Side-chain changes in a minibinder against GlcG

The target is the bacterial GlcG protein.

Target sequence: MATKPILTLEDAKRVAAAADTEAQANAWKVVIAVVDDGGHLLYLQRSHDTQFGSVETAIAKAHAAVAFQRPTKASEDAVLSGRLIHLALPGVIPAEGGVPLMRDGLIVGGLGISGVRSFQDGQIAQAGANAL

Starting minibinder sequence: DEEEREEDEEIARNFERIIRILLNQFVINRDWLRRSPPSSPEDKREVREEIRRWARLLRIIIRLYREFMRELAEDDDDDDEDEDEELRDRQ

Folding the sequences together gives this model.
């Protein structure tokens, strides 16, 4: 029987708190979404004045990072470099701001950020992922 | 058949979802510029390049969506296949 570490709700809250700290240090208002390794939502927080369209976007970025085992920026870069076949993959999001969450070299979940410019979303996502 | 039609509809919905998400991101980027205009020429260049990158992504995805939907319509309707040739002859 193989075993794998899991992402707990407490882990998700720690990740989200670190992402939120980075966002607040820059006065950025965002949605922060954390999903488990099956892509199912564990934790969501939205700054109350962030447009609610960012909720779907943050969740989709977190899910895609797990589904494709890489940051969503990689899909963005692939499409821009002419690798359009990526767009046929269900669940792909070619927009920076989603990153895998790692424990012991394994993906245990995903983090997605939306609400500001894409590279700023990515900066927040990296700060969150670093706290795991 | 019905299974193929359902797969085609799912592909169309995936394109539409991606377009919706990218449009939302484009609006976010535009509104950010109004609230926090770039302060230096270097920042202005970076922001313009980012906007161009997003516009290119959106154009790519919309073009692919339109091509996919056109091919579905041509499979169901063959009476329009000479229309593009007529338009080219006038140019």
């Amino acid at each position: 029987m193989a075993t794998k570490p899991i992402l707990t709700l407490e882990d998700a809250k720690r990740v989200a708190a670190a992402a939120d700290t980075e966002a607040q240090a820059n006065a950025w208002k965002v949605v922060i979404a954390v999903v488990d390794d099956g892509g199912h939502l564990l934790y969501l927080q939205r700054s109350h004045d962030t447009q609610f369209g960012s909720v779907e976007t943050a969740i989709a970025k977190a899910h895609a990072a797990v589904a494709f085992q890489r940051p969503t920026k990689a899909s963005e870069d692939a499409v821009l470099s002419g690798r359009l076949i990526h767009l046929a993959l269900p669940g792909v999001i070619p927009a920076e701001g989603g990153v895998p969450l790692m424990r012991d070299g394994l993906i245990v979940g995903g983090l997605g950020i939306s609400g500001v410019r894409s590279f700023q979303d990515g900066q927040i996502a990296q700060a969150g992922a670093n706290a795991l | 058949d019905e299974e193929e039609r359902e797969e085609d509809e799912e592909i169309a919905r995936n394109f539409e979802r991606i377009i919706r998400i990218l449009l939302n991101q484009f609006v976010i980027n535009r509104d950010w510029l109004r609230r926090s205009p770039p302060s230096s020429p270097e920042d202005k260049r970076e922001v313009r390049e980012e906007i161009r990158r997003w516009a290119r992504l959106l154009r790519i995805i919309i073009r692919l969506y339109r091509e996919f939907m056109r091919e579905l319509a041509e499979d169901d309707d063959d009476d329009d296949e000479d229309e593009d040739e007529e338009l080219r002859d006038r140019q």

All structures and outcomes here are computed, so every change in binding is a prediction and not a measurement.

The variant R53L+L64Y is predicted to be neutral. Both positions lie in the binder's second helix. L53 keeps the arginine's contact with target L80 but gives up its salt bridge to target E76, while Y64 lies against target L84 as the leucine does. Binder N24 gains hydrogen bonds to target Q51, S54 and T57, which may offset the loss. The starting design remains the parent.

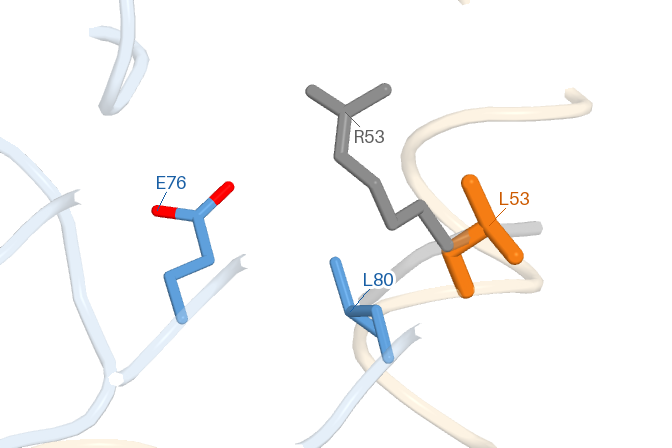
R53L beside target E76 and L80, with the old side chain gray, the new one orange and target residues blue. In every panel, a dashed line is a polar contact in that particular model; the text follows the consensus of the predictions, so the two can differ.

F15L+V27Q, in the first helix, is predicted to be beneficial. Neither original residue holds a lasting contact with the target. L15 only grazes target L87, and Q27 makes no persistent contact, so the contacts do not explain the gain or show which change is responsible. This variant becomes the parent.

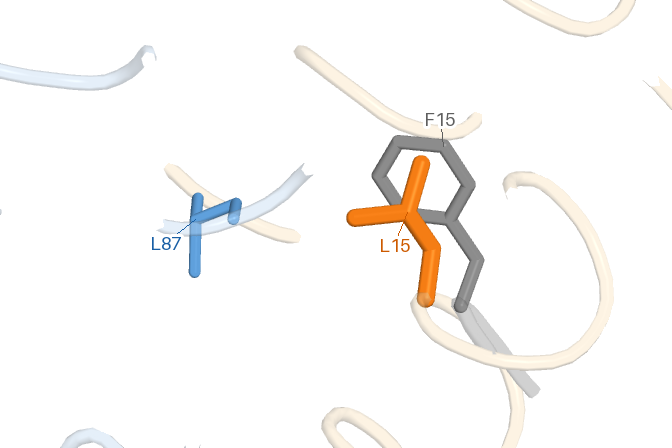
F15L shown with target L87.

For W32D, the predicted effect is neutral. The tryptophan, in the first helix, rests against target W28, V116, R117 and Q120. Aspartate exchanges that broad surface for a salt bridge to R117. The charge pair plausibly makes up for the lost packing, and the parent is retained.

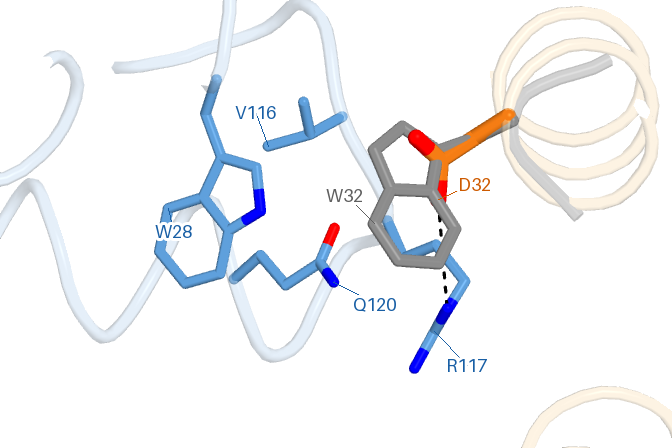
W32D with target W28, V116, R117 and Q120.

W32M is predicted to be beneficial and is carried forward. Methionine keeps the contacts with target V116 and R117 and drops those with W28 and Q120. Nearby, binder R35 and E50 gain hydrogen bonds to the backbone of target G115 and S118, respectively, and binder E46 meets target F119, although E50 loses its salt bridge to R117. A slimmer, flexible side chain may let the neighbors settle against this loop while preserving packing that aspartate cannot supply.

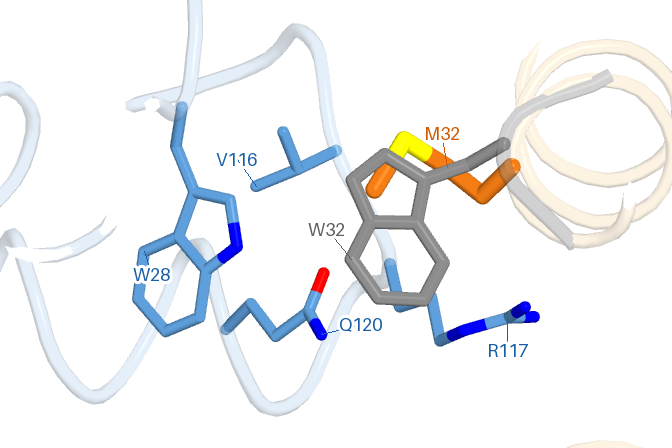
W32M with target W28, V116, R117 and Q120.

The combination R20K+I60A is predicted to be deleterious. In the first helix, K20 fails to keep the arginine's salt bridge to target E56. In the second, I60 covers target V79, L80 and L84, whereas alanine reaches only L84. The contacts that R35, E46 and E50 gained with W32M also disappear. Reduced cover of a hydrophobic patch is a plausible cause, but the changes are not tested separately, and neither is kept.

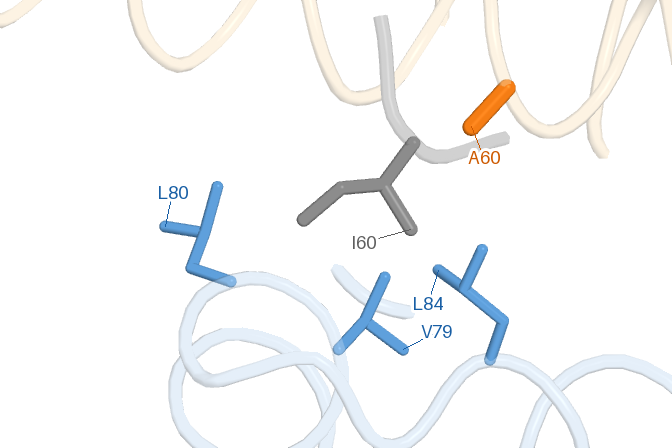
I60A with target V79, L80 and L84.

R17L+I21V+Q25E+E50D is predicted to be beneficial. Along the first helix, L17 and V21 turn glancing contacts into steady ones, L17 with target E56 and I93, and V21 with target T57 and I93. E25 trades the glutamine's hydrogen bond to the target V116 backbone for a salt bridge to K61, hydrogen bonds to S114 and S118, and contact with T57, though it sits near the like-charged D121. In the second helix, D50 loses the glutamate's contacts with target S118 and F119 and only brushes R117. A closer fit of the first helix may account for the gain, but no single change can be credited. All four enter the parent.

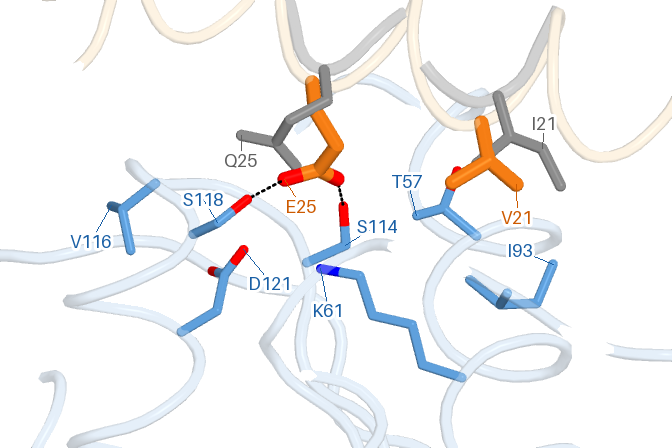
Q25E and I21V with target T57, K61, I93, S114, V116, S118 and D121.

A neutral outcome is predicted for L17M. Methionine stays against target E56 but loses the leucine's contact with I93. Elsewhere, binder E46 and D50 reach target F119, and binder R56 forms a hydrogen bond to the target L80 backbone. The site appears to accept either hydrophobic side chain, and the parent keeps leucine.

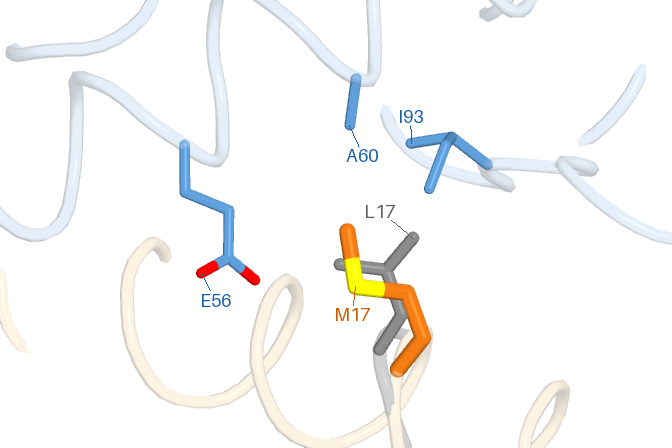
L17M with target E56, A60 and I93.

L57Y, in the second helix, is predicted to be neutral. Tyrosine preserves the leucine's contacts with target V79 and L80 and extends to P94, where it also makes a hydrogen bond to the backbone. Binder I60 meanwhile loses target L84. There seems to be room for the ring, but its added contacts bring no net predicted benefit, and it is not adopted.

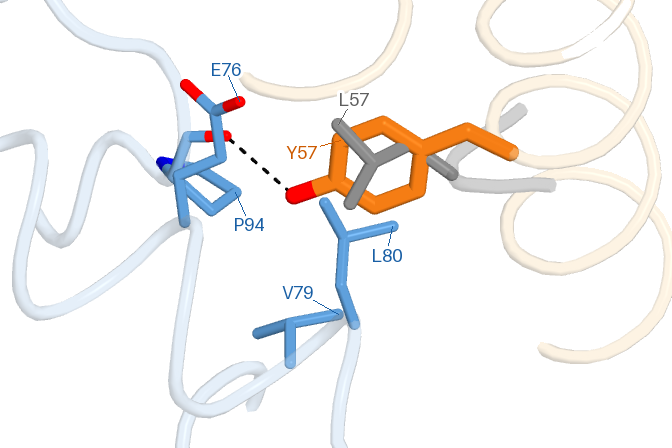
L57Y with target E76, V79, L80 and P94.

With E10W+L17Y, the prediction is deleterious. W10, early in the first helix, lies against target P90, which the glutamate only skims. Y17 gives up the leucine's hold on target E56 and I93, keeping just marginal contact with A60 and I93. Binder N14 also loses target P90, V21 loses target T57, and N24 loses its hydrogen bond to target Q51. The bulky rings may unsettle the helix, although either change could be responsible. The parent stands.

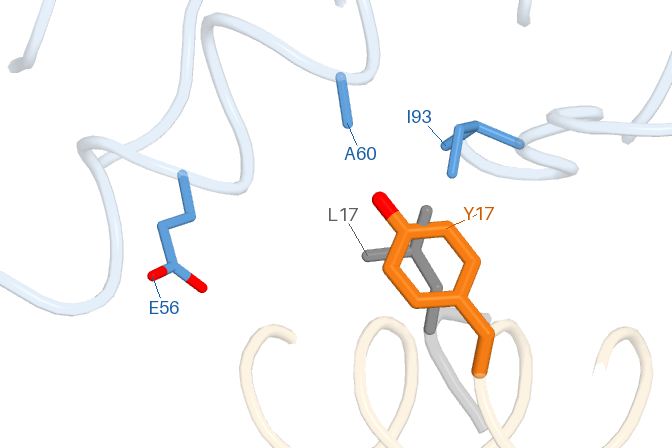
L17Y with target E56, A60 and I93.

R20L+E25S is predicted to be neutral and is not carried forward. L20 loses the salt bridge to target E56. S25 loses the salt bridge to target K61 and the glutamate's hydrogen bonds, retaining only a faint contact with S118. Removing the charge near target D121 may compensate, as may new contacts of binder E46 and D50 with target F119. Neither salt bridge appears indispensable, which suggests that losing the E56 pair may not by itself explain the result for R20K+I60A.

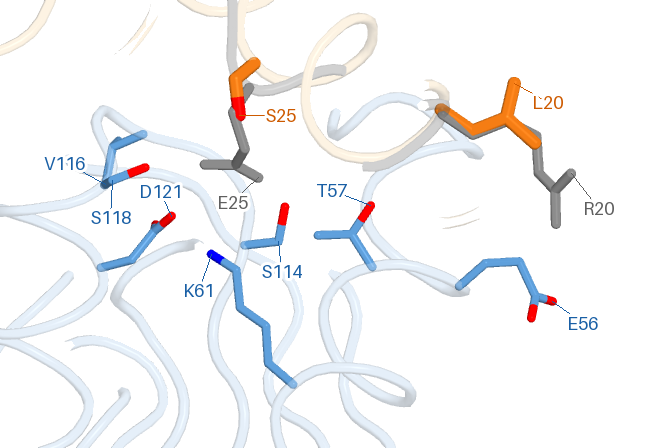
E25S and R20L with target E56, T57, K61, S114, V116, S118 and D121.

L57V is likewise predicted to be neutral. The shorter valine holds target V79 but no longer reaches L80, while binder I18 and L22 gain contacts with target L87 and P94, respectively. Together with the tyrosine result, this suggests that position 57 tolerates a range of sizes as long as V79 stays covered. Leucine is retained.

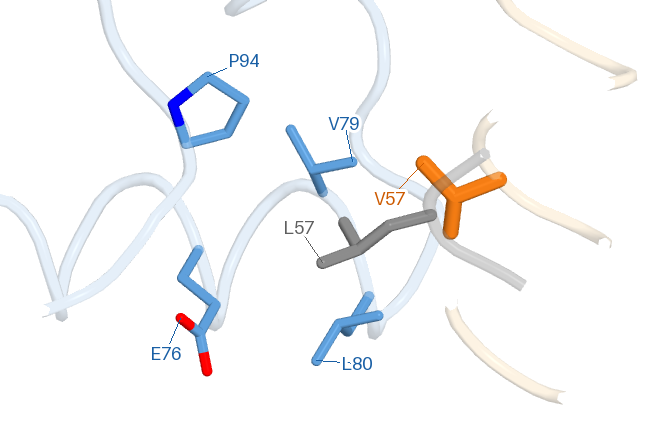
L57V with target E76, V79, L80 and P94.

The variant L15M+L17I+V21K+E25K is predicted to be strongly deleterious. M15 grazes target L87 much as leucine does, but I17 loses target E56 and I93. K21 lies against target T57, A60 and I93, bringing a charge into a largely nonpolar site. K25 forms hydrogen bonds to target S118 and the V116 backbone but cannot pair with K61. Binder N24 also loses its hydrogen bonds to target S54, T57 and S114. Since serine at 25 is tolerated alongside R20L, the cost probably goes beyond the lost salt bridge and may reflect added positive charge near target K61. The four changes are not separated, and none is kept.

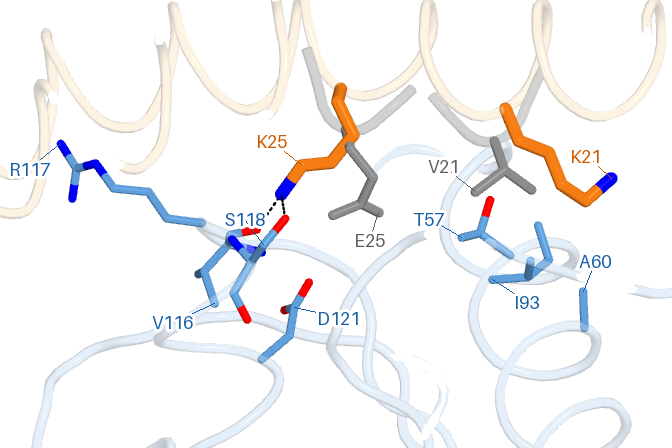
E25K and V21K with target T57, A60, I93, V116, R117, S118 and D121.

For L17H, the prediction is neutral, and the parent is unchanged. Histidine makes only light contact with target A60 and I93, in place of the leucine's steady contact with E56 and I93. Binder V21 loses target T57, while binder I11 gains target A88, and E46 and D50 gain target F119. Because histidine loosens this site much as tyrosine does, lost packing at 17 is unlikely to be the whole explanation for E10W+L17Y.

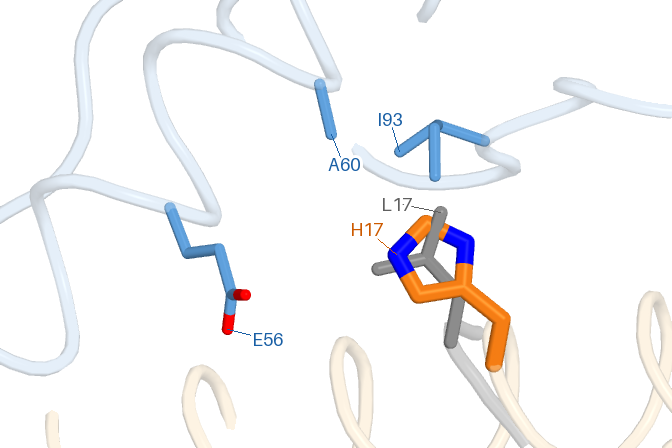
L17H with target E56, A60 and I93.

R56L is predicted to be neutral. Arginine and leucine at this second-helix position both make only fleeting contact with target L80. The site appears peripheral, with little to gain from a hydrophobic side chain, and arginine stays.

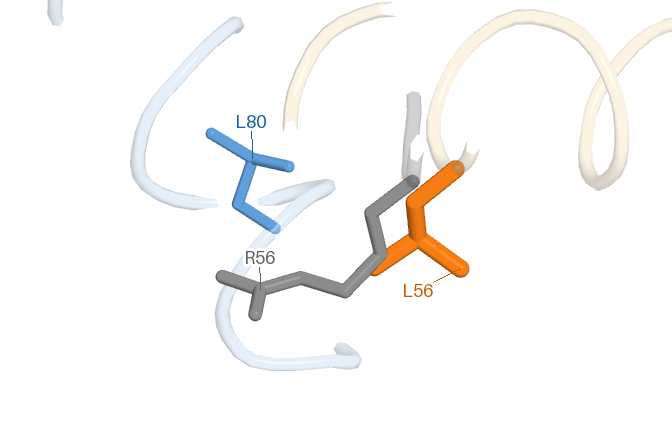
R56L shown with target L80.

A deleterious effect is predicted for I18V+I19Y+E46D+R53S. V18 still meets target P94, and positions 19 and 46 lack lasting target contacts before and after. S53 loses the salt bridge to target E76 and most of the contact with L80. R53L+L64Y also removes that salt bridge, yet keeps L80 and is neutral, so lost packing is the likelier cost at 53. The other changes may also contribute, and the variant is set aside.

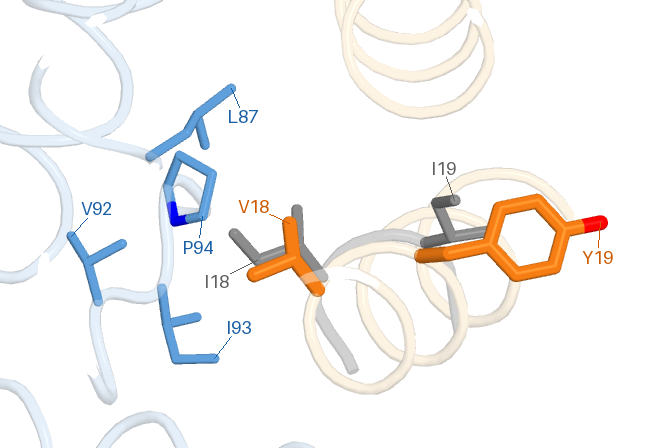
I18V and I19Y with target L87, V92, I93 and P94.

N14H is predicted to be beneficial and is adopted. The asparagine, in the first helix, contacts only target P90. Histidine nestles against target A88, L89, P90 and G91 and forms hydrogen bonds to the backbone of L87, L89 and G91. Its polar ring seems well suited to the exposed backbone where a target helix ends in a loop. Binder L15 also gains target A88, and these additions apparently outweigh lost contacts of binder L17 with target I93 and binder I18 with target P94.

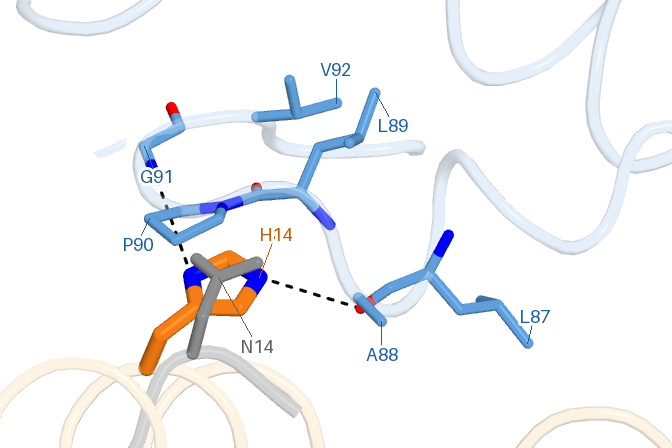
N14H with target L87, A88, L89, P90, G91 and V92.

The best design combines N14H+F15L+R17L+I21V+Q25E+V27Q+W32M+E50D. It is predicted to bind much better than the starting design, with a confidently modelled interface.

Final minibinder sequence: DEEEREEDEEIARHLELIIRVLLNEFQINRDMLRRSPPSSPEDKREVREDIRRWARLLRIIIRLYREFMRELAEDDDDDDEDEDEELRDRQ

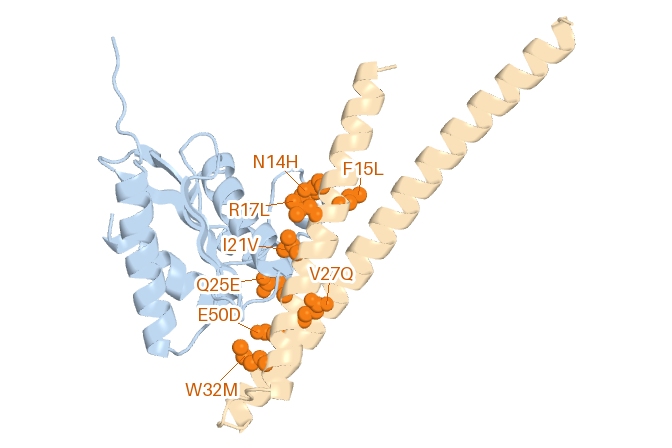
The final complex, with the target pale blue, the binder pale orange and side chains that differ from the start as orange spheres.

Against GlcG, the predictions favor a first helix that combines compact packing with polar contacts. The clearest preferences, each supported by a single change, are histidine at 14 for the backbone of target L87 to G91, and methionine at 32 beside target R117. Between them, the favored design places a small hydrophobic residue at 21 against target T57 and I93, N24 in hydrogen bonds with target Q51, S54, T57 and S114, and I28 against target G115 and V116. Binder L15 meets target A88, while Q27 and N29 form hydrogen bonds to target Q51 and R117, respectively. Position 17 accepts leucine, methionine or histidine. Binder R20 and E25 pair with target E56 and K61, although replacing both together is predicted to be neutral.

On the second helix, the predictions favor side chains large enough to cover the target's hydrophobic patch at V79, L80, L84 and L87. Binder I61 meets L87, and position 57 covers V79 as valine, leucine or tyrosine. Binder W54 rests against target E76 and A95, while V47 and D50 engage target R117. The changes to avoid, each seen only in combination, are lysines at 21 and 25, large aromatic rings at 10 and 17, and very short side chains at 53 or 60.